User: The target is threonine ammonia-lyase from Actinomycetes, and the starting design is a 64-residue minibinder. How does it sit on the target?

Target sequence: MELITADDVRAAETRLQGQVVRTPLTAGPPDGPPFLLKPESLQPTGAFKLRGATNAVALLDGAQRGTGVVTHSSGNHGQALAYAAARHGVPCTVVVPEGSPKVKVDRIRAFGARVVTVPPDQREATARGLRENEGLALIPPFDDPRVIAGQGTVGLEILEQSPEVRTIVVPVGGGGLASGVATAARTVRPHHVRVVGVEPELAADAAESLRTGSLVTWPPERTGRTMADGVRVCLSERTFAHLRARLDEIVTVTEEEIAHAVATLAHGSRLVTEPSGALAAAAVLTGRVATAPGRPEETVAIVSGGNVDPEVFARLVA

Starting design: SREEIDELIAKLDSAPGENEEMAQSLLRQIFVFMAVNDDDDDDDDEVLSFVENFVRIYEQYKRQ

Co-folded model of the target and the binder:
């Protein structure tokens, strides 16, 4: 499996200028382990996903731009793709499962995307059919080199913003963010920066895959038990190949630790996070990722997203 | 006070075009936090602290 390169990530950084927010590093919660946050929850679409979606849209050829894009992922990626496509004048279709919250569907439509609603098990087949029947370019949420390269720009920014960083902590779902960030760190700072992935115990397929050396997929009924819905998906062959080559380790956190991290980030760092967005911080707060006393700049935890239902957030921070 | 909160929100609302996307992201977070804390507002100090932090992040962003 061909891996992306640091040049791919640097080219993505150039393409993204003026199109994504360079989020500033912010302080971790006081009175705990010393670390900094990279708050991708502050991106215009509420998550890091805009980086990958924008890079993929920018790389479309002229025919693809005219015909449009499609995705079967309606969460953070679908919103990001709709936003990026609208900025580039590219038609966008998002296939959304029945039962999706009205607020999320309305946001995708507000960006100008066509929404096609189907039973949850028909999402991928419907997106493939639209690709075949209407010629739409399928932009997947993580299993695409263009998407991975865009996500990796988070890593380049961290390395520049904190030149003394020793550890970058990153949530792992489909592996796109971790693959991109690990690529940046390995190439720019070989042997100096560790990249540590984080999964919920209830959705730790990537940890098992790395430990066993073979790609393992957990069924949706198993991974669906975590509150961190953004990391319920499993690795692809592509993201597994990247993580096997470039990620230093994966640690796991419990549902209680995720919930505590959401509350701690809200009260101590004044950030609204979704449960997936708090995974990296949870690993640091619980001591599964060691920190350097008095040197918060050495450890950066990526806050991957903040798209949370206010009622869910209220319960978590209460 | 509520007047202090409104003044800080207005500062983000008035962000010039190059900073508008960051300011809007911060405002979205502020509104989620305020919705959660809007029942009985003896917690105006916590809301103010939250909004002050986001104005500080906005100023940090402008300087980079």
């Amino acid at each position: 499996m061909e891996l992306i390169t640091a040049d791919d990530v640097r080219a993505a950084e150039t393409r993204l200028q003026g199109q994504v927010v360079r989020t500033p590093l912010t302080a971790g919660p006081p009175d705990g382990p010393p670390f900094l946050l990279k708050p991708e929850s502050l991106q215009p679409t509420g998550a890091f996903k805009l980086r990958g979606a924008t890079n993929a849209v920018a790389l479309l050829d002229g025919a693809q731009r005219g015909t449009g894009v499609v995705t079967h992922s309606s969460g953070n990626h679908g919103q990001a793709l709709a936003y990026a496509a609208a900025r580039h004048g590219v038609p966008c279709t998002v296939v959304v499962p029945e039962g999706s919250p009205k607020v999320k569907v309305d946001r995708i439509r507000a960006f100008g995307a066509r929404v096609v609603t189907v039973p949850p098990d028909q999402r991928e087949a419907t997106a493939r059919g639209l690709r075949e029947n209407e010629g739409l370019a399928l932009i997947p949420p993580f299993d695409d080199p263009r998407v991975i390269a865009g996500q990796g720009t988070v890593g380049l920014e961290i390395l520049e913003q904190s030149p003394e960083v020793r550890t970058i902590v990153v949530p792992v779902g489909g592996g796109g963010l971790a693959s991109g960030v690990a690529t940046a760190a390995r190439t720019v700072r070989p042997h100096h920066v560790r990249v540590v992935g984080v999964e919920p115990e209830l959705a730790a397929d990537a940890a098992e895959s790395l430990r066993t050396g073979s790609l393992v997929t957990w069924p949706p009924e198993r991974t669906g038990r975590t509150m961190a819905d953004g990391v319920r998906v499993c690795l692809s062959e592509r993201t597994f190949a990247h993580l096997r080559a470039r990620l230093d380790e994966i640690v796991t956190v419990t549902e209680e630790e995720i919930a505590h991290a959401v509350a701690t980030l809200a009260h101590g760092s004044r950030l609204v996070t979704e449960p997936s967005g708090a995974l990296a911080a949870a690993a640091v707060l619980t001591g599964r990722v060691a920190t350097a006393p008095g040197r918060p700049e050495e450890t950066v935890a990526i806050v991957s997203g903040g798209n949370v239902d206010p009622e869910v957030f209220a319960r978590l921070v209460a | 006070s509520r007047e202090e909160i409104d003044e800080l929100i207005a500062k983000l609302d008035s962000a010039p075009g190059e900073n508008e996307e960051m300011a809007q992201s911060l405002l979205r977070q502020i509104f989620v936090f305020m919705a959660v804390n809007d029942d009985d507002d003896d917690d105006d100090d916590e809301v103010l602290s939250f909004v002050e932090n986001f104005v500080r992040i906005y100023e940090q962003y402008k300087r980079q």

Reply: It binds in the model through its second and third helices. On helix 2, Glu21 pairs with the target's Arg87, while Met22, Ser25, Leu26 and Gln29 gather around target Leu42. Helix 3 lays Phe50, Asn53 and Phe54 against target Arg270, then runs along the target loop containing Pro24. All structures and outcomes here come from computational prediction, with nothing measured in an experiment.

User: What does M22I do in the first round?

Reply: The binder's Met22 rests against target Val21, Pro24 and Leu42. With isoleucine, predicted affinity decreases. The new side chain keeps Val21 and meets target Gln43, but leaves Pro24 and Leu42. In this setting, a shorter, branched residue may follow the nonpolar patch less well than flexible methionine.

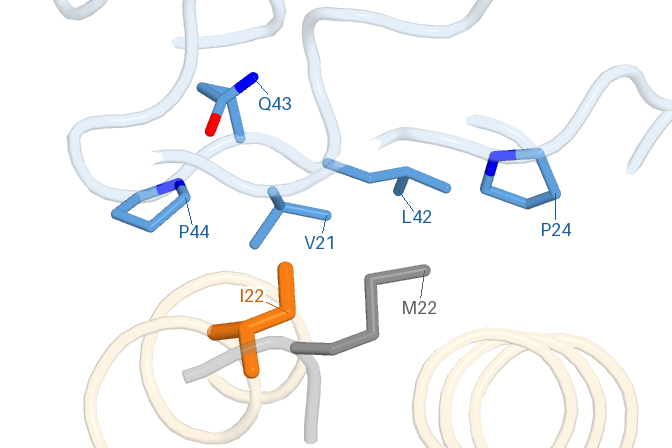
M22I is shown with the old side chain in gray, the new one in orange, and target Val21, Pro24, Leu42 and Gln43 in blue. Dashes in these pictures mark polar contacts in a single prediction; the text follows the consensus of the predictions, so the two can differ.

User: What about E46D?

Reply: Glu46, on binder helix 3, hydrogen-bonds to target His267. Shortening it leaves predicted binding about the same. Aspartate finds no lasting target contact, which suggests that the hydrogen bond contributes little.

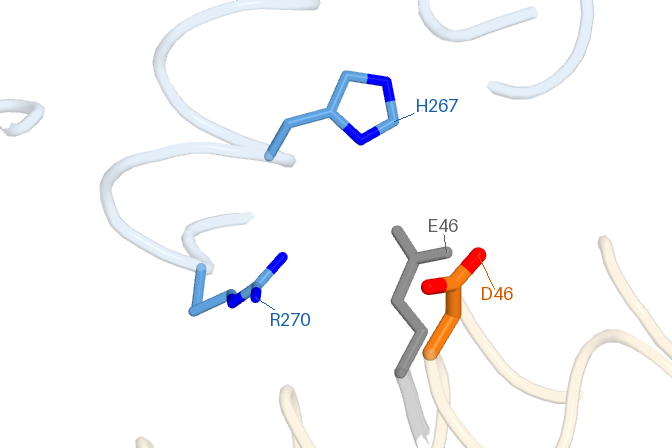
E46D is shown beside target His267 and Arg270.

User: How does S49M fare?

Reply: Ser49, on the same helix, forms a hydrogen bond with target Arg270. The substitution is predicted to impair binding. Methionine only grazes the arginine, so it probably gives up a polar contact without enough packing in return.

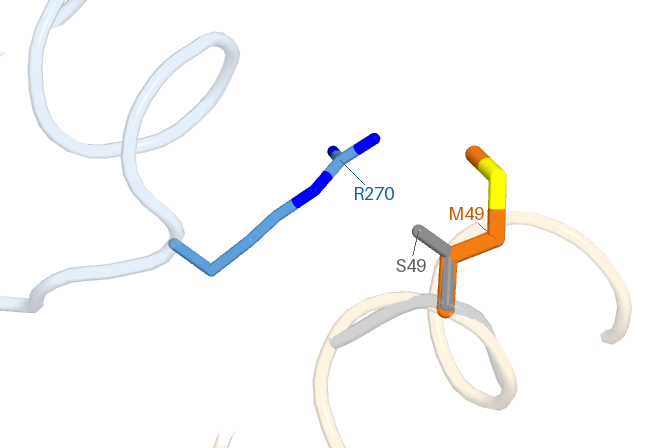
S49M is shown with target Arg270.

User: And E21I?

Reply: The binder's Glu21 lies against target Pro44, hydrogen-bonds to Tyr83 and forms a salt bridge with Arg87. Predicted binding is much weaker with isoleucine. It touches target Tyr83 and Phe111 but cannot make either polar interaction, and binder Ser25 and Arg28 lose their hydrogen bonds to the backbone of target Leu42 and Pro44, respectively. The carboxylate likely helps hold this stretch of helix 2 in place.

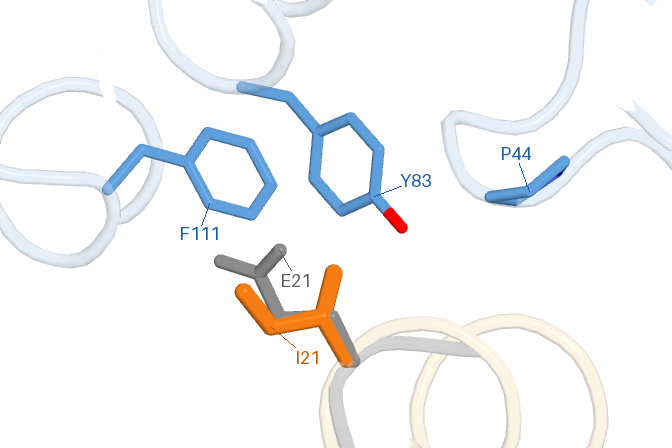
E21I is shown near target Pro44, Tyr83 and Phe111, with the old binder laid onto the new pose.

User: What happens with F54W?

Reply: Phe54, on binder helix 3, leans on target Arg270. Predicted affinity decreases sharply. Tryptophan does reach more of the target, touching Leu42, Arg270 and Leu271 and hydrogen-bonding to the Arg270 backbone. Farther along the binder, however, Gln60 loses target Pro24 and Leu25, and Gln64 loses its bond to the backbone of target Arg22. The larger ring may disturb how the end of the binder settles.

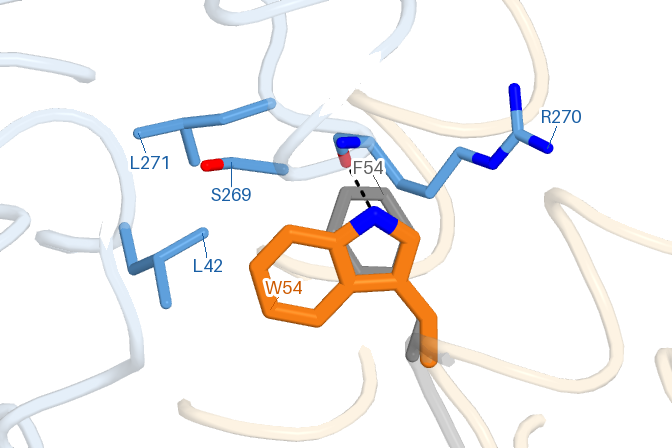
F54W is shown among target Leu42, Ser269, Arg270 and Leu271.

User: What does M22A do?

Reply: The starting design is still the best design so far, so binder Met22 covers target Val21, Pro24 and Leu42. Alanine comes out far behind in the prediction. The variant cannot be placed reliably on the target, so its contacts are unknown. A plausible explanation is that a methyl group leaves too much of the nonpolar patch unfilled.

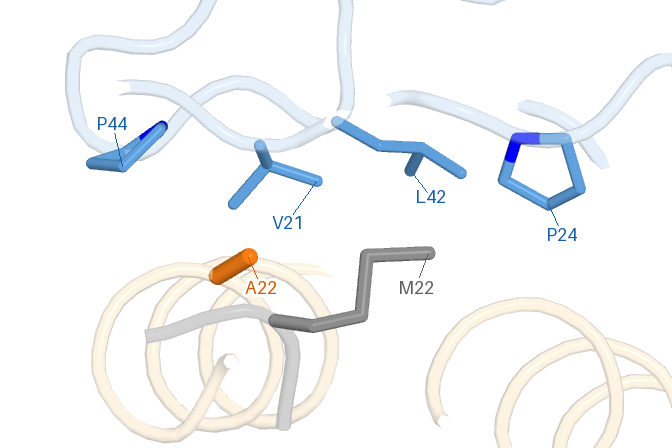
M22A is shown laid onto the earlier design's pose, near target Val21, Pro24, Leu42 and Pro44.

User: How about E46L?

Reply: This removes the binder glutamate that hydrogen-bonds to target His267. Predicted affinity is essentially unchanged. Leucine merely brushes target Arg270, again suggesting that the interface depends little on this position.

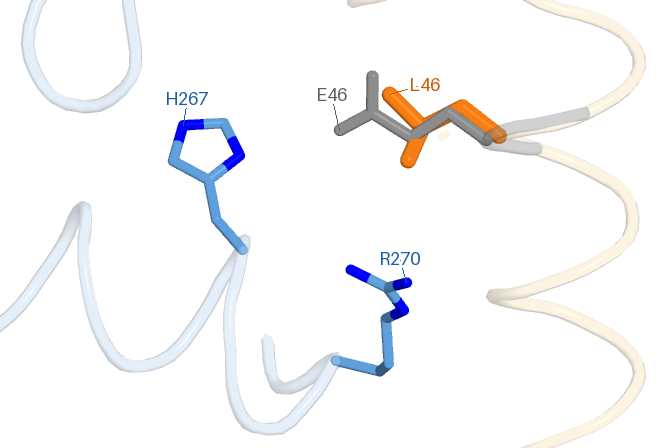
E46L is shown next to target His267 and Arg270.

User: What comes of Q60A?

Reply: Gln60, late in binder helix 3, touches target Pro24 and hydrogen-bonds to the backbone of Leu25. Alanine is predicted to improve binding, and this becomes the best design so far. Ala60 keeps the proline contact without the hydrogen bond. Elsewhere, binder Val32 gains target Phe313 and binder Phe33 gains target Ala266 and Arg270, while Met22 loses target Val21 and Ser49 loses its bond to Arg270. A small, helix-favoring residue may let the binder settle better. The Phe313 contact is not a sufficient explanation, since it also appears with M22I, E21I and F54W.

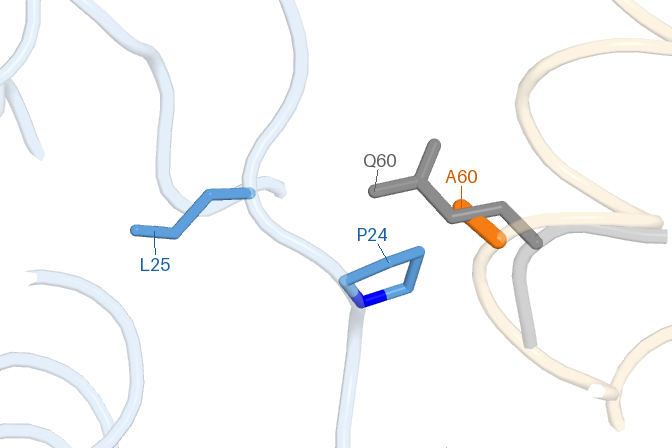
Q60A is shown with target Pro24 and Leu25.

User: With Q60A carried forward, what does F54Q do?

Reply: The binder's Phe54 still rests on target Arg270. Predicted affinity increases with glutamine, making Q60A/F54Q the best design so far. Gln54 hydrogen-bonds to the Arg270 backbone. Binder Met22 and Ser49 recover the contacts just lost, and Phe50 gains target Val272, although Phe33 leaves target Ala266, Arg270 and Leu271. Tryptophan also bonds to that backbone, so the advantage may lie in making the bond with a slimmer, more flexible side chain.

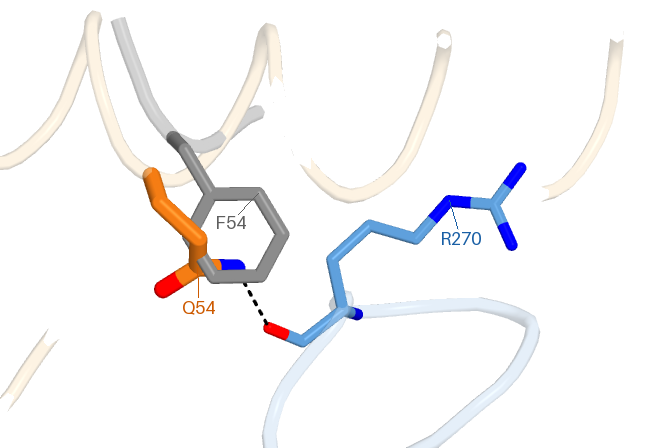
F54Q is shown beside target Arg270.

User: What does E46D do on top of Q60A/F54Q?

Reply: In this design, binder Glu46 forms a salt bridge with target Arg270. The variant comes out about level in the prediction and is not kept. Aspartate preserves the salt bridge, so either acid appears able to reach the arginine.

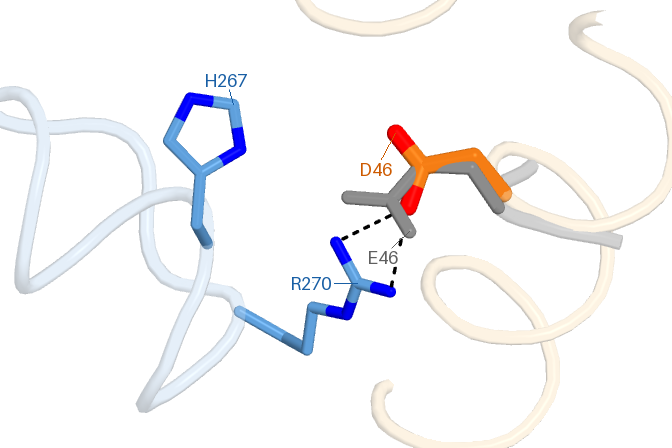
E46D is shown with target His267 and Arg270.

User: And E21D?

Reply: The binder's Glu21 still engages target Pro44, Tyr83 and Arg87. Predicted binding holds steady, and glutamate stays. Aspartate retains the packing, the hydrogen bond and the salt bridge. Set beside E21I, this suggests that the acidic group matters more than the length of the side chain.

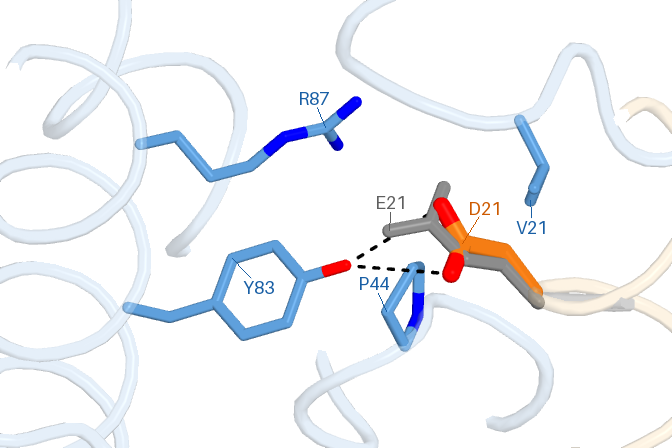
E21D is shown among target Val21, Pro44, Tyr83 and Arg87.

User: How does M22I fare in this background?

Reply: Binder Met22 now touches target Val21 and Leu42, but not Pro24. This time predicted affinity hardly moves, and methionine is retained. Isoleucine maintains the same contacts, whereas in the first round it gives up Pro24 and Leu42. Its cost seems to depend on how the rest of the binder sits.

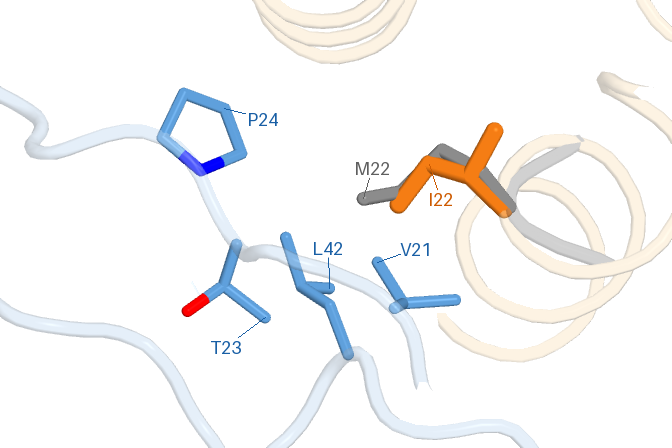
M22I is shown near target Val21, Thr23, Pro24 and Leu42.

User: What about A35K?

Reply: Ala35, on binder helix 2, has no consistent contact with the target. Lysine makes no appreciable difference to predicted binding and is not carried forward. It reaches target Pro310, but its charge finds no partner, and that touch probably adds little.

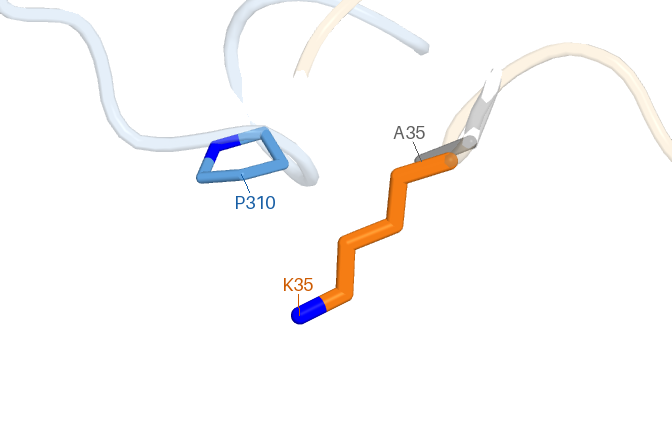
A35K is shown with target Pro310.

User: What happens with V32E?

Reply: Val32, also on helix 2, sits against target Val272 and Phe313. Predicted binding is about as strong as before, so valine stays. Glutamate keeps Val272 and loses Phe313. The contacts do not explain why a charge is tolerated beside these nonpolar residues.

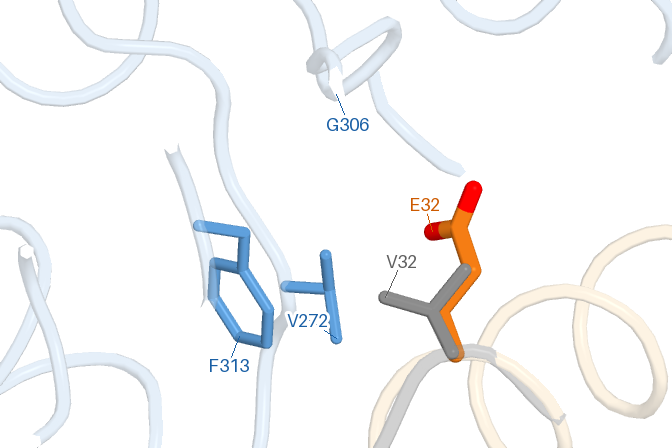
V32E is shown near target Val272, Gly306 and Phe313.

User: What does S25N do?

Reply: Ser25, on binder helix 2, nestles against target Leu42 and hydrogen-bonds to the backbone of Leu42 and Gln43. Asparagine is predicted to impair binding severely. It bonds to the backbone of target Ser41 and Gln43, and the pose shifts. Binder Glu21 moves onto target Thr45, losing its hydrogen bond to Tyr83 and its salt bridge with Arg87, while binder Leu26 leaves Leu42. The larger side chain probably cannot fit against this loop without displacing the helix.

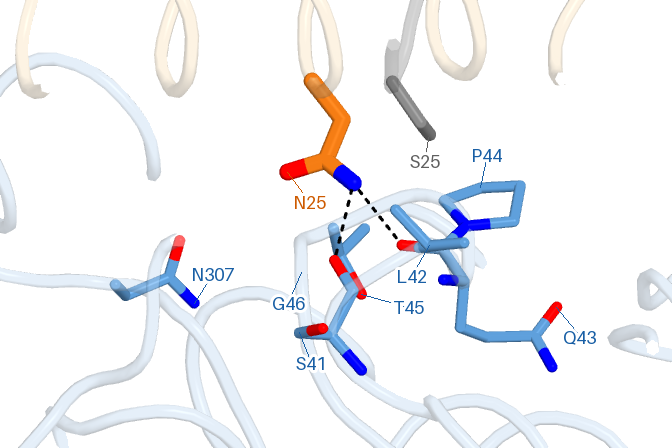
S25N is shown with target Ser41, Leu42, Gln43, Pro44 and Thr45.

User: Which design is best overall?

Reply: It is Q60A/F54Q, which has a confidently modelled interface and much stronger predicted binding than the starting design.

Final design: SREEIDELIAKLDSAPGENEEMAQSLLRQIFVFMAVNDDDDDDDDEVLSFVENQVRIYEAYKRQ

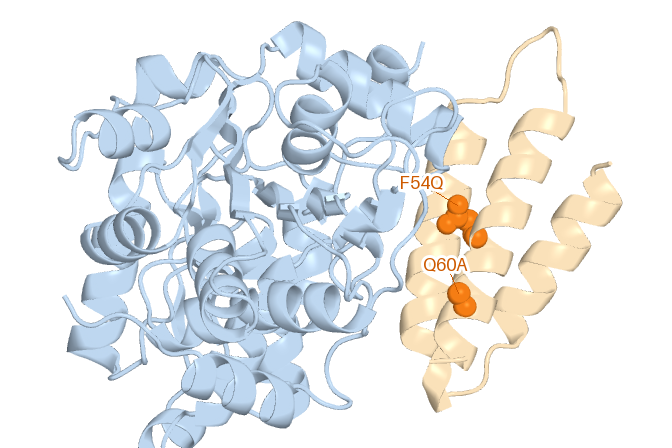
The whole final complex is shown with the target in pale blue, the binder in pale orange, and the side chains from Q60A/F54Q as orange spheres.

User: What does this target want from a binder?

Reply: On binder helix 2, the predictions favor an acid at position 21, either glutamate or aspartate, facing target Tyr83 and Arg87. Position 22 calls for a sizeable nonpolar side chain against target Val21 and Leu42, with methionine more dependable than isoleucine. At 25, small, polar serine suits the backbone of target Leu42 and Gln43. Binder Leu26, Arg28, Gln29 and Val36 extend this face, though no round tests them.

On helix 3, the predictions favor serine at 49 and glutamine at 54, hydrogen-bonding to the side chain and backbone of target Arg270, respectively, along with alanine at 60 against target Pro24. Binder positions 32, 35 and 46 tolerate the substitutions tried without benefiting from them.

The changes to avoid, judging by the largest predicted losses, are replacing the acid at 21 with a nonpolar residue, trimming 22 to alanine, and enlarging 25 to asparagine or 54 to tryptophan. Methionine at 49 carries a smaller penalty. In these models, a side chain that fits and leaves its neighbors' contacts intact tends to do better than one that simply reaches more of the target.